A nanobody against bacterial 6-carboxy-5,6,7,8-tetrahydropterin synthase

The surface we are looking at belongs to a bacterial enzyme, 6-carboxy-5,6,7,8-tetrahydropterin synthase. It is made of short stretches of strand and the loops beside them, mixing small polar residues and histidines with a few hydrophobic and charged side chains. A nanobody of 121 residues covers this patch. All the structures and binding effects here are computed, and it would take experiments to confirm them.

The target sequence: MFDLKITSGFSSAHALRGYQGKCENIHGHNWKVEAVVSASKLNEIGIAIDFKLLKNYLNEVLETLDHKFINETPFFLNANPSAENLAMYIYNEFEKKIKSTQHNGIAVKSVNVYETDTSMASYYKID

The starting nanobody: QVQLVESGGRLVQTGGSLRLSCAASGDVFRILIIGWFRQAPGKEREFVAAIGWYDGTTYYADSVAGRFTISRDNAKNTVALQMNSLKPEDTAIYYCAAGVEDALGEETQYWGQGTQVTVSS

The two are predicted to dock like this:
């Protein structure tokens, strides 16, 4: 088994909702994102999947969040845009992208979302 | 403290254009992000657009993306919202809002008084 990691990011505005769901303070934030996929197969030249292709799939997900007020996206209508909820959202959307491709033996292992350079939330599923 | 004064709201026909302005004064060096919210009668206030005060990163609601453009002039401490292809559903009071952080890291949001935009059919 091989683990392949890619790193990308996006910029969004958001607000944390207080009691009764009011948007109190608007923030702009640059989010660093890491995604790890597991691979069980290599091709004839010893590559599981092209890193540029894998990163493009991740970036297609991140474009749906980039330069937006993410509180008003469907997932975040009822969930605060914390690093944890972003990690879960991005994982699930990236997994859908990967499953819709023809790359057998590739599975999403984890997604990390950095709140700061030294603090990140990781989302993964248990087998 | 930060004070925000909006201007430029008026009546305009569907398909028309309008430019709103927001002048910031006071502790403007503490502003991190500034932008626009709107509230139509009987509706909750909703996000329109924002711009990072120092880095210039722009953010838009899906309902206005491609039609509205936010810009800033930090030499004049102003933010503008260019609104094109206006629709009746854009009718609202438009509020300037600024996210501010004090020296202790506590966050506060300041609001302007609002300016009325009415888009007639």
């Amino acid at each position: 088994m091989f683990d392949l990691k890619i790193t990308s990011g996006f910029s969004s505005a958001h607000a944390l909702r207080g009691y009764q769901g009011k948007c109190e303070n608007i923030h702009g934030h640059n989010w660093k994102v890491e995604a790890v996929v597991s691979a069980s197969k290599l091709n004839e030249i010893g590559i599981a999947i092209d890193f540029k292709l894998l990163k493009n799939y991740l970036n297609e997900v991140l474009e749906t969040l980039d330069h937006k007020f993410i509180n008003e996206t469907p997932f975040f209508l009822n969930a605060n845009p914390s690093a944890e909820n972003l990690a879960m959202y991005i994982y699930n959307e990236f997994e859908k992208k990967i499953k819709s491709t023809q790359h057998n033996g590739i599975a999403v292992k984890s997604v990390n979302v950095y709140e700061t350079d030294t603090s990140m939330a990781s989302y993964y599923k248990i087998d | 403290q930060v004070q925000l004064v909006e201007s430029g709201g008026r009546l305009v026909q569907t398909g028309g254009s309008l430019r709103l302005s927001c002048a910031a004064s006071g502790d403007v060096f503490r502003i991190l992000i500034i932008g626009w919210f709107r509230q139509a009668p009987g509706k909750e206030r909703e996000f329109v657009a924002a711009i990072g005060w120092y880095d210039g990163t722009t953010y838009y609601a899906d309902s206005v993306a491609g039609r509205f453009t936010i810009s800033r002039d930090n030499a004049k401490n102003t933010v503008a919202l260019q609104m094109n292809s206006l629709k009746p559903e854009d009718t609202a009071i438009y509020y300037c809002a600024a996210g501010v952080e004090d020296a202790l890291g506590e966050e506060t949001q300041y609001w302007g008084q609002g300016t009325q935009v009415t888009v007639s059919s």

Numbering runs sequentially along each chain, without an antibody scheme. At the outset, the binder's I33, F37, F47 and Q109 gather around target I26, and its E107 hydrogen-bonds to target H27. Binder Y59 lies across target S11, S12, A13 and H67. Nearby, binder Y60 pairs backbone to backbone with H67, and binder D62 forms a salt bridge with target K68.

Each mutant is built on, and compared with, the best design so far, which we call the template. Swaps always refer to the binder.

1. We begin in CDR3 with E107T/Q109K, and predicted affinity decreases. In the template, E107 hydrogen-bonds to target H27, while Q109 rests against target N25 and I26 and bonds to the I26 backbone. The mutant cannot be placed reliably, so we have no new contacts to read. Threonine shortens one side chain and removes its charge, and lysine adds a positive charge at the other, but either swap could be responsible. We keep the template.

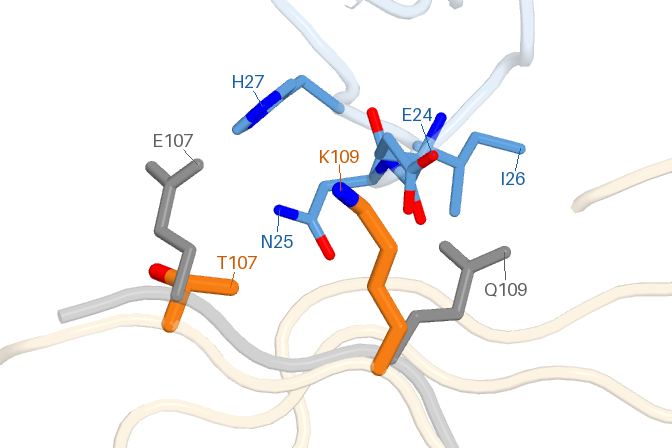
E107T/Q109K laid onto the template's pose near target E24, N25, I26 and H27, with old side chains in gray, new ones in orange and target residues in blue. Here and below, any dashes link polar atoms that lie close in one sampled model; only those that persist from model to model count as bonds in the text.

2. Next comes Q109M, which is a better predicted binder. Methionine gives up glutamine's hydrogen bond to the target I26 backbone, but lies along E24 as well as N25 and I26. Elsewhere, binder F37 gains contact with target F69, and binder E107 with target N25. A flexible, nonpolar chain seems to fit this loop well enough to outweigh the lost bond. M109 goes into the template.

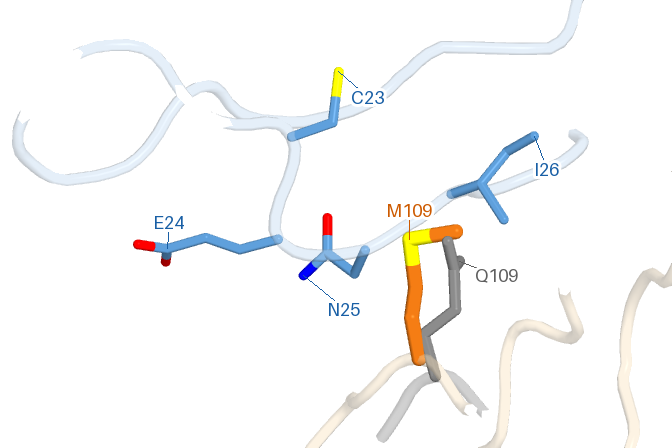
Q109M beside target C23, E24, N25 and I26.

3. With T58V, in CDR2, predicted affinity is essentially unchanged. Threonine only grazes target H67, and valine does the same. The two have nearly the same shape, so the threonine hydroxyl apparently contributes little. T58 stays.

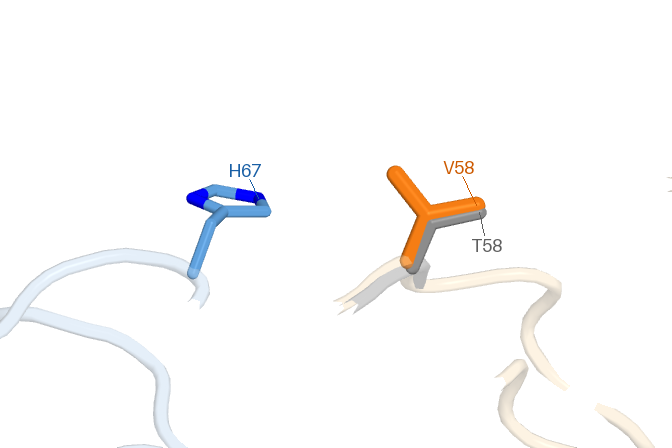
T58V near target H67.

4. Back in CDR3, E107Q makes a far poorer predicted binder. The template's glutamate lies against target N25 and H27 and hydrogen-bonds to both; with glutamine, no dependable binding arrangement emerges. Notice how small the chemical change is: the length is the same, but a charged carboxylate becomes a neutral amide. The likely lesson is that these target residues favor a strong hydrogen-bond acceptor, which would also fit the earlier mutant containing E107T. We retain the glutamate.

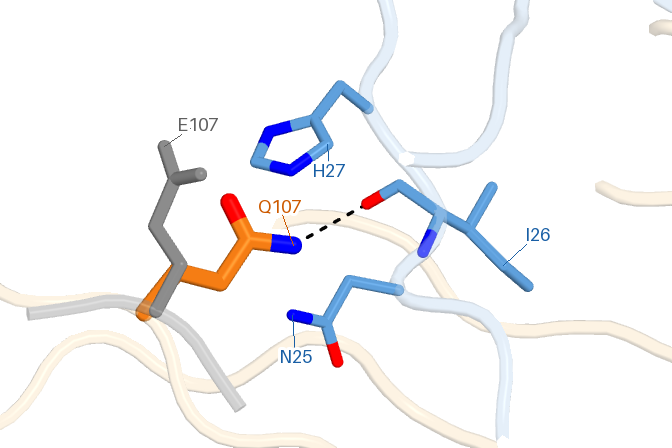
E107Q with target N25, I26 and H27.

5. For M109F, predicted affinity decreases sharply. Methionine follows the target loop along E24, N25 and I26, whereas the phenylalanine mutant has no trustworthy position on the target. Both side chains are hydrophobic, so that property alone is not enough. A broad, rigid ring probably cannot fit where a slender chain can bend. Methionine remains.

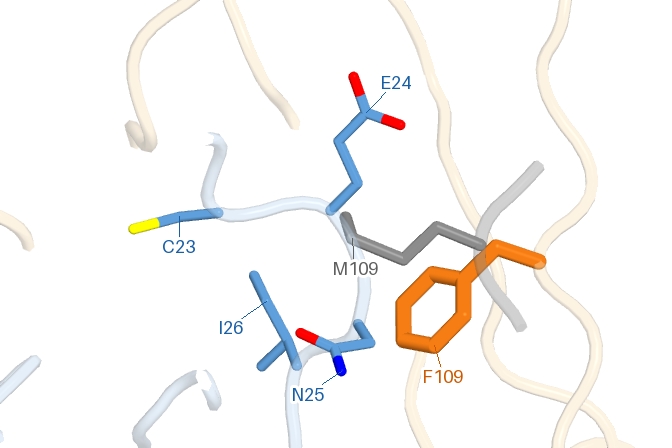
M109F alongside target C23, E24, N25 and I26.

6. Now take Y59F/L104S, for which predicted affinity increases. Phenylalanine covers the same target residues as tyrosine: S11, S12, A13 and H67. Position 104, in CDR3, makes no lasting contact as either leucine or serine. The contacts therefore do not explain the gain, and this mutant cannot tell us whether it comes from removing the hydroxyl or from making CDR3 more polar. Both swaps are carried forward.

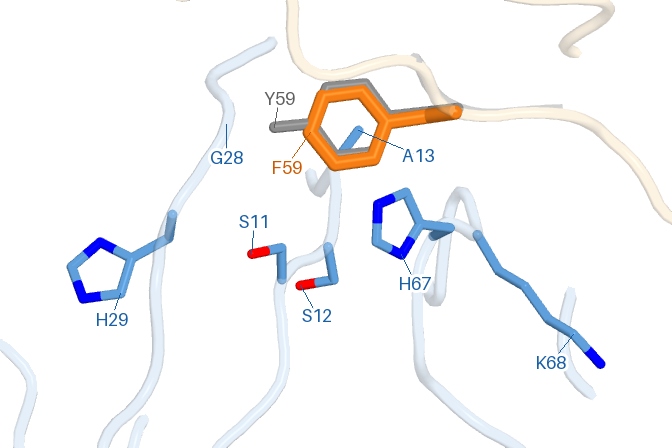
Y59F with target S11, S12, A13, G28, H29, H67 and K68.

7. The swap G99N, in CDR3, gives a better predicted binder. Glycine hardly reaches target I26. Asparagine sits against target N25 and hydrogen-bonds to the I26 backbone, while binder E107 gains a backbone hydrogen bond with N25. There is a cost: binder I33 loses target H27, and binder F37 loses target I26 and F69. Giving the loop's backbone a polar partner appears to be worth more than that packing. N99 joins the template.

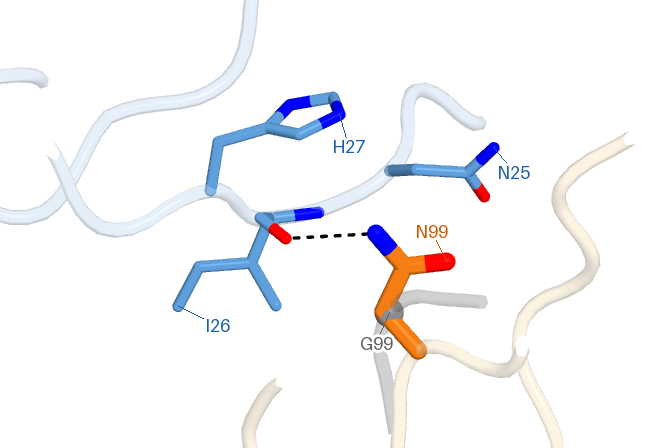
G99N next to target N25, I26 and H27.

8. Here we have one swap in each CDR, I34V/Y54R/E106K, and predicted affinity holds about level. None of these positions touches the target consistently, before or after. Even a charge reversal and an added arginine make no net difference, plausibly because they lie outside the interface, although opposing effects could cancel. The template is unchanged.

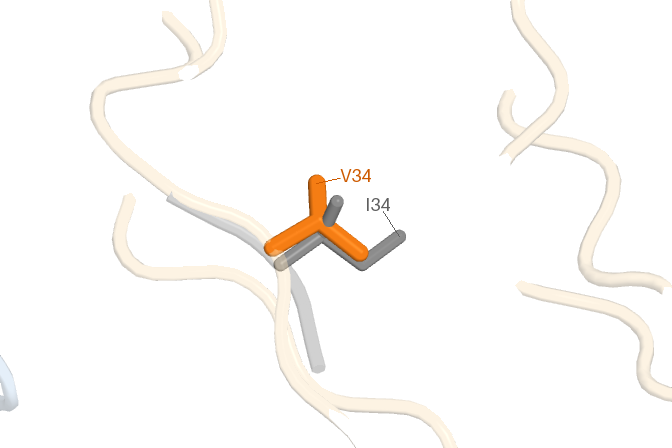
I34V, with no target residue close enough to be drawn.

9. The pair I33V/N99L is a much poorer predicted binder. In the template, I33 presses on target I26, and N99 contacts target N25 and bonds to the I26 backbone. The mutant's placement is too uncertain to describe. Valine offers less hydrophobic surface, and the leucine side chain cannot hydrogen-bond, so both swaps could weaken the hold on the same target residue. We cannot divide the blame, and we keep neither.

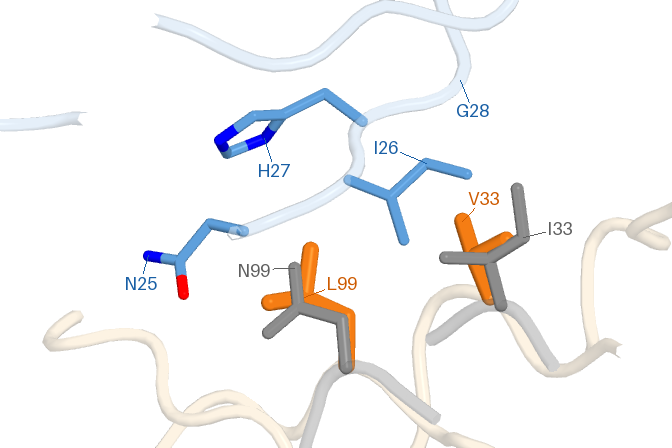
I33V/N99L around target N25, I26, H27 and G28.

10. On its own, I34V leaves predicted affinity about where it was. Neither isoleucine nor valine makes a steady contact with the target, and trimming one carbon here seems to be tolerated. We stay with I34.

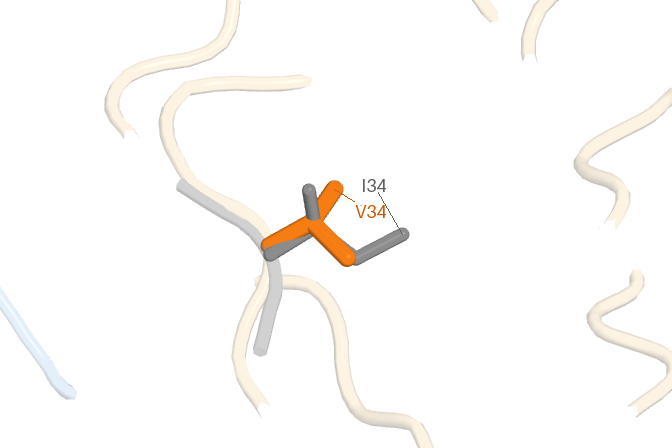
The single swap I34V, with no target residue near enough to show.

11. M109Q restores the starting residue, and predicted affinity decreases. Methionine lies against target N25 and I26. Glutamine keeps the N25 contact and hydrogen-bonds to the backbone of E24 and I26, but loses the packing on I26; binder E107 also loses its packing against target H27. So extra hydrogen bonds need not help. As in mutant 2, nonpolar contact seems more valuable at this position, and M109 stays.

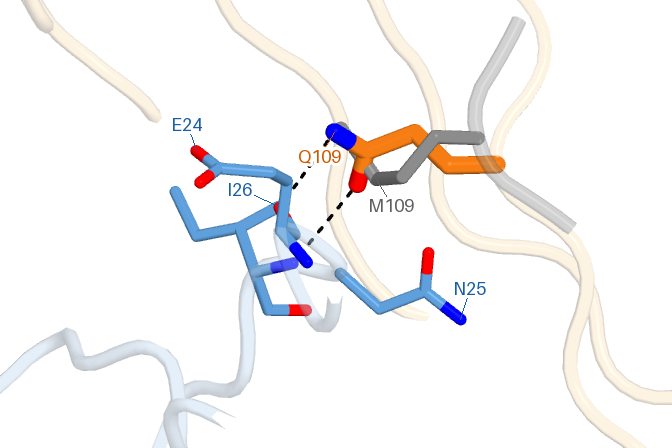
M109Q against target E24, N25 and I26.

12. With R30N/G52D/E106K, we get a better predicted binder. Binder positions 30 and 106 make no sustained target contact in either form, and D52 just brushes target G28, which glycine did not. Meanwhile, contact with target I26 passes from binder F47 to binder F37. These modest shifts give no clear explanation, and no single swap can take the credit. All three enter the template.

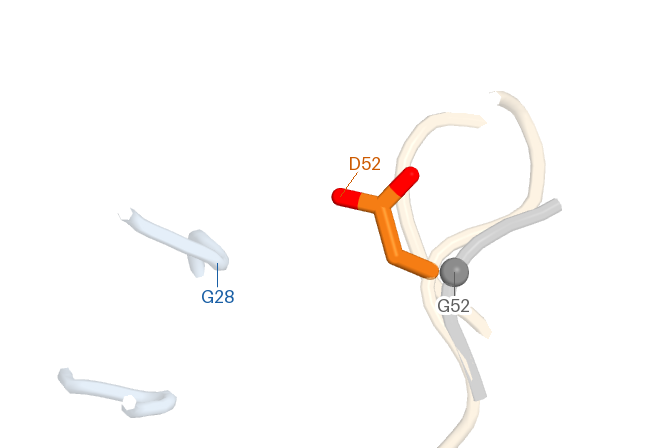
G52D near target G28.

13. At F59S, in CDR2, predicted affinity decreases steeply. The template's ring spans target S11, S12, A13, G28 and H67, and with serine the complex can no longer be modelled with confidence. Small target residues leave room for a large, flat side chain to lie close to the strands, and serine presumably cannot fill that space. F59 is retained.

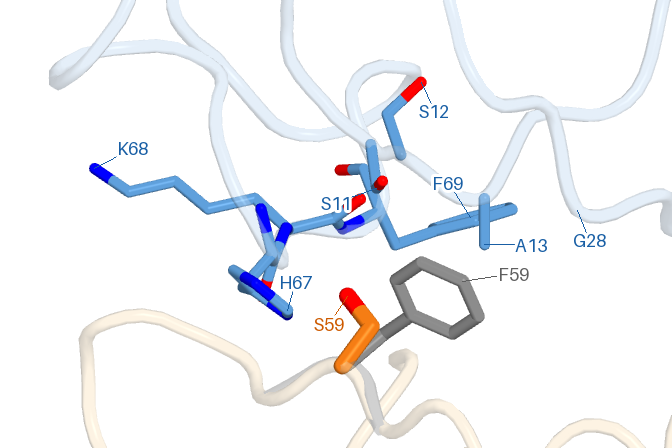
F59S laid onto the template's pose, with target S11, S12, A13, G28, H67, K68 and F69.

14. Two positions earlier, T57H is neither a better nor a poorer predicted binder. Threonine only skims target S11 and H67, whereas histidine rests on S11 and hydrogen-bonds to both S11 and target N30. Binder F37 gains target F69, and binder E46 is no longer close to the like-charged target E72, but binder D62 loses packing against target K68. The gains may be offset by that loss or by the cost of stripping water from polar groups. We keep T57.

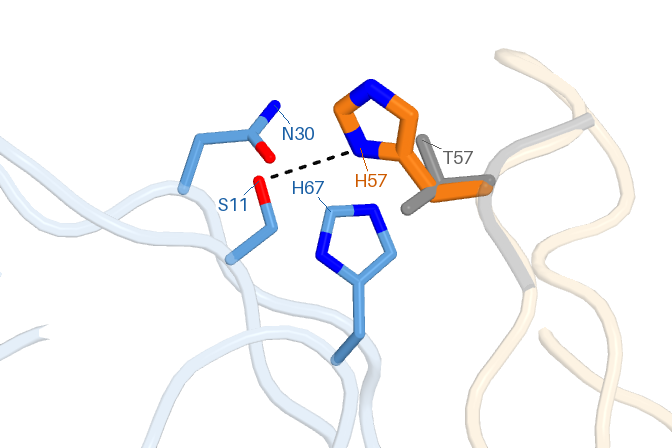
T57H with target S11, N30 and H67.

15. Now consider F59Y, a far poorer predicted binder. Tyrosine touches the same target residues as phenylalanine, S11, S12, A13, G28 and H67, so the contacts do not account for the drop. The only chemical difference is a hydroxyl, which may be crowded or buried without a partner. This suggests that Y59F contributed to the gain in mutant 6, though the template has changed since then. Phenylalanine stays.

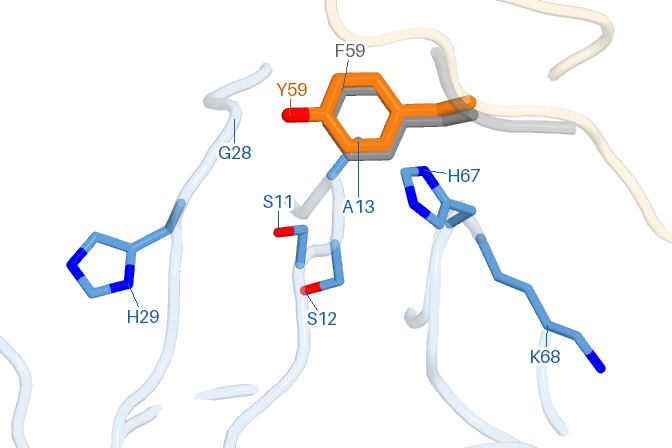
F59Y over target S11, S12, A13, G28, H29, H67 and K68.

16. For the combination F59Y/N99T/M109Q, predicted affinity decreases. Y59 covers the same patch as F59. T99 keeps the bond to the target I26 backbone but loses contact with N25. Q109 trades packing on I26 for backbone-mediated hydrogen bonds with target E24, N25 and I26, and binder D62 loses packing on target K68. Two of these swaps were unfavorable alone, yet the drop is smaller than for F59Y by itself, so the effects do not simply add. We adopt none of them.

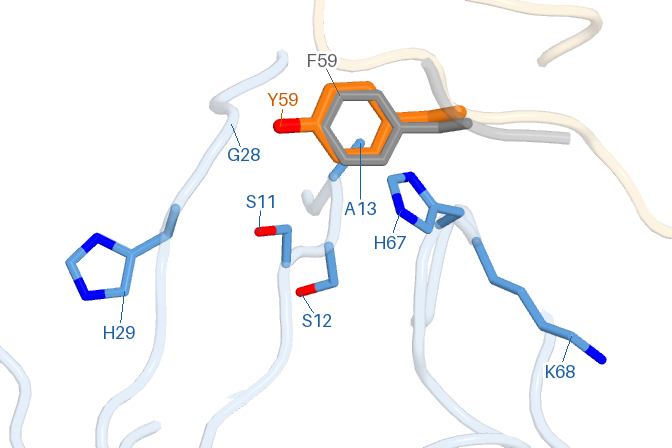
F59Y in the triple mutant, with target S11, S12, A13, G28, H29, H67 and K68.

17. Taken alone, N99T leaves predicted affinity much the same. Like asparagine, threonine contacts target N25 and hydrogen-bonds to the I26 backbone. Binder F37 gains target F69, binder F47 gains target I26, and M109 adds a backbone hydrogen bond with N25, all without a clear benefit. Either small polar side chain seems able to do this job. The template keeps N99.

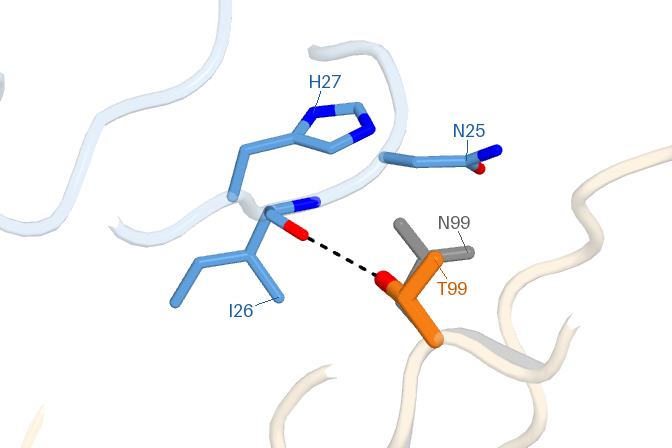
N99T beside target N25, I26 and H27.

The best design overall is mutant 12, which carries R30N/G52D/Y59F/G99N/L104S/E106K/Q109M. It is a far better predicted binder than the starting nanobody, although its modelled interface is only moderately confident.

Its sequence: QVQLVESGGRLVQTGGSLRLSCAASGDVFNILIIGWFRQAPGKEREFVAAIDWYDGTTFYADSVAGRFTISRDNAKNTVALQMNSLKPEDTAIYYCAANVEDASGKETMYWGQGTQVTVSS

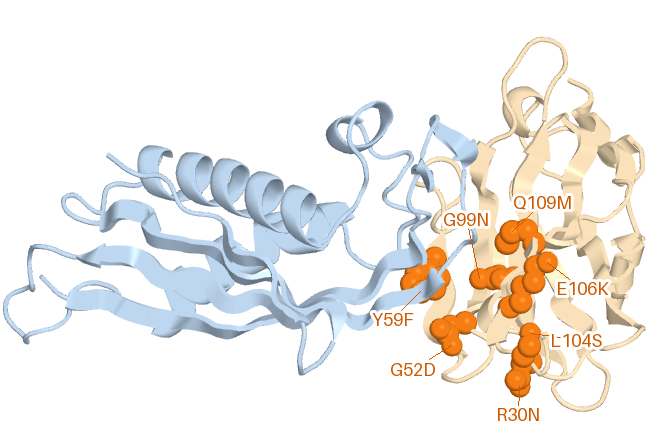
The whole final complex, with the target in pale blue, the binder in pale orange and the side chains that differ from the start as orange spheres.

So what does this target want? Around its N25, I26 and H27, the predictions favor a binder with glutamate at 107, a small hydrogen-bonding residue such as asparagine or threonine at 99, and a flexible, nonpolar methionine at 109. Over target S11, S12, A13, G28 and H67, they favor phenylalanine at binder position 59. Binder I33, F37 and F47 supply hydrophobic contacts with target I26 and F69, while binder Y60 and D62 hold target H67 and K68, though none of these was tested alone.

The predictions argue against neutralizing binder position 107, putting phenylalanine or glutamine at 109, using serine or tyrosine at 59, or combining valine at 33 with leucine at 99. They tolerate the swaps tried at 34, 57 and 58, and they favor a close fit of shape and chemistry over simply adding hydrogen bonds.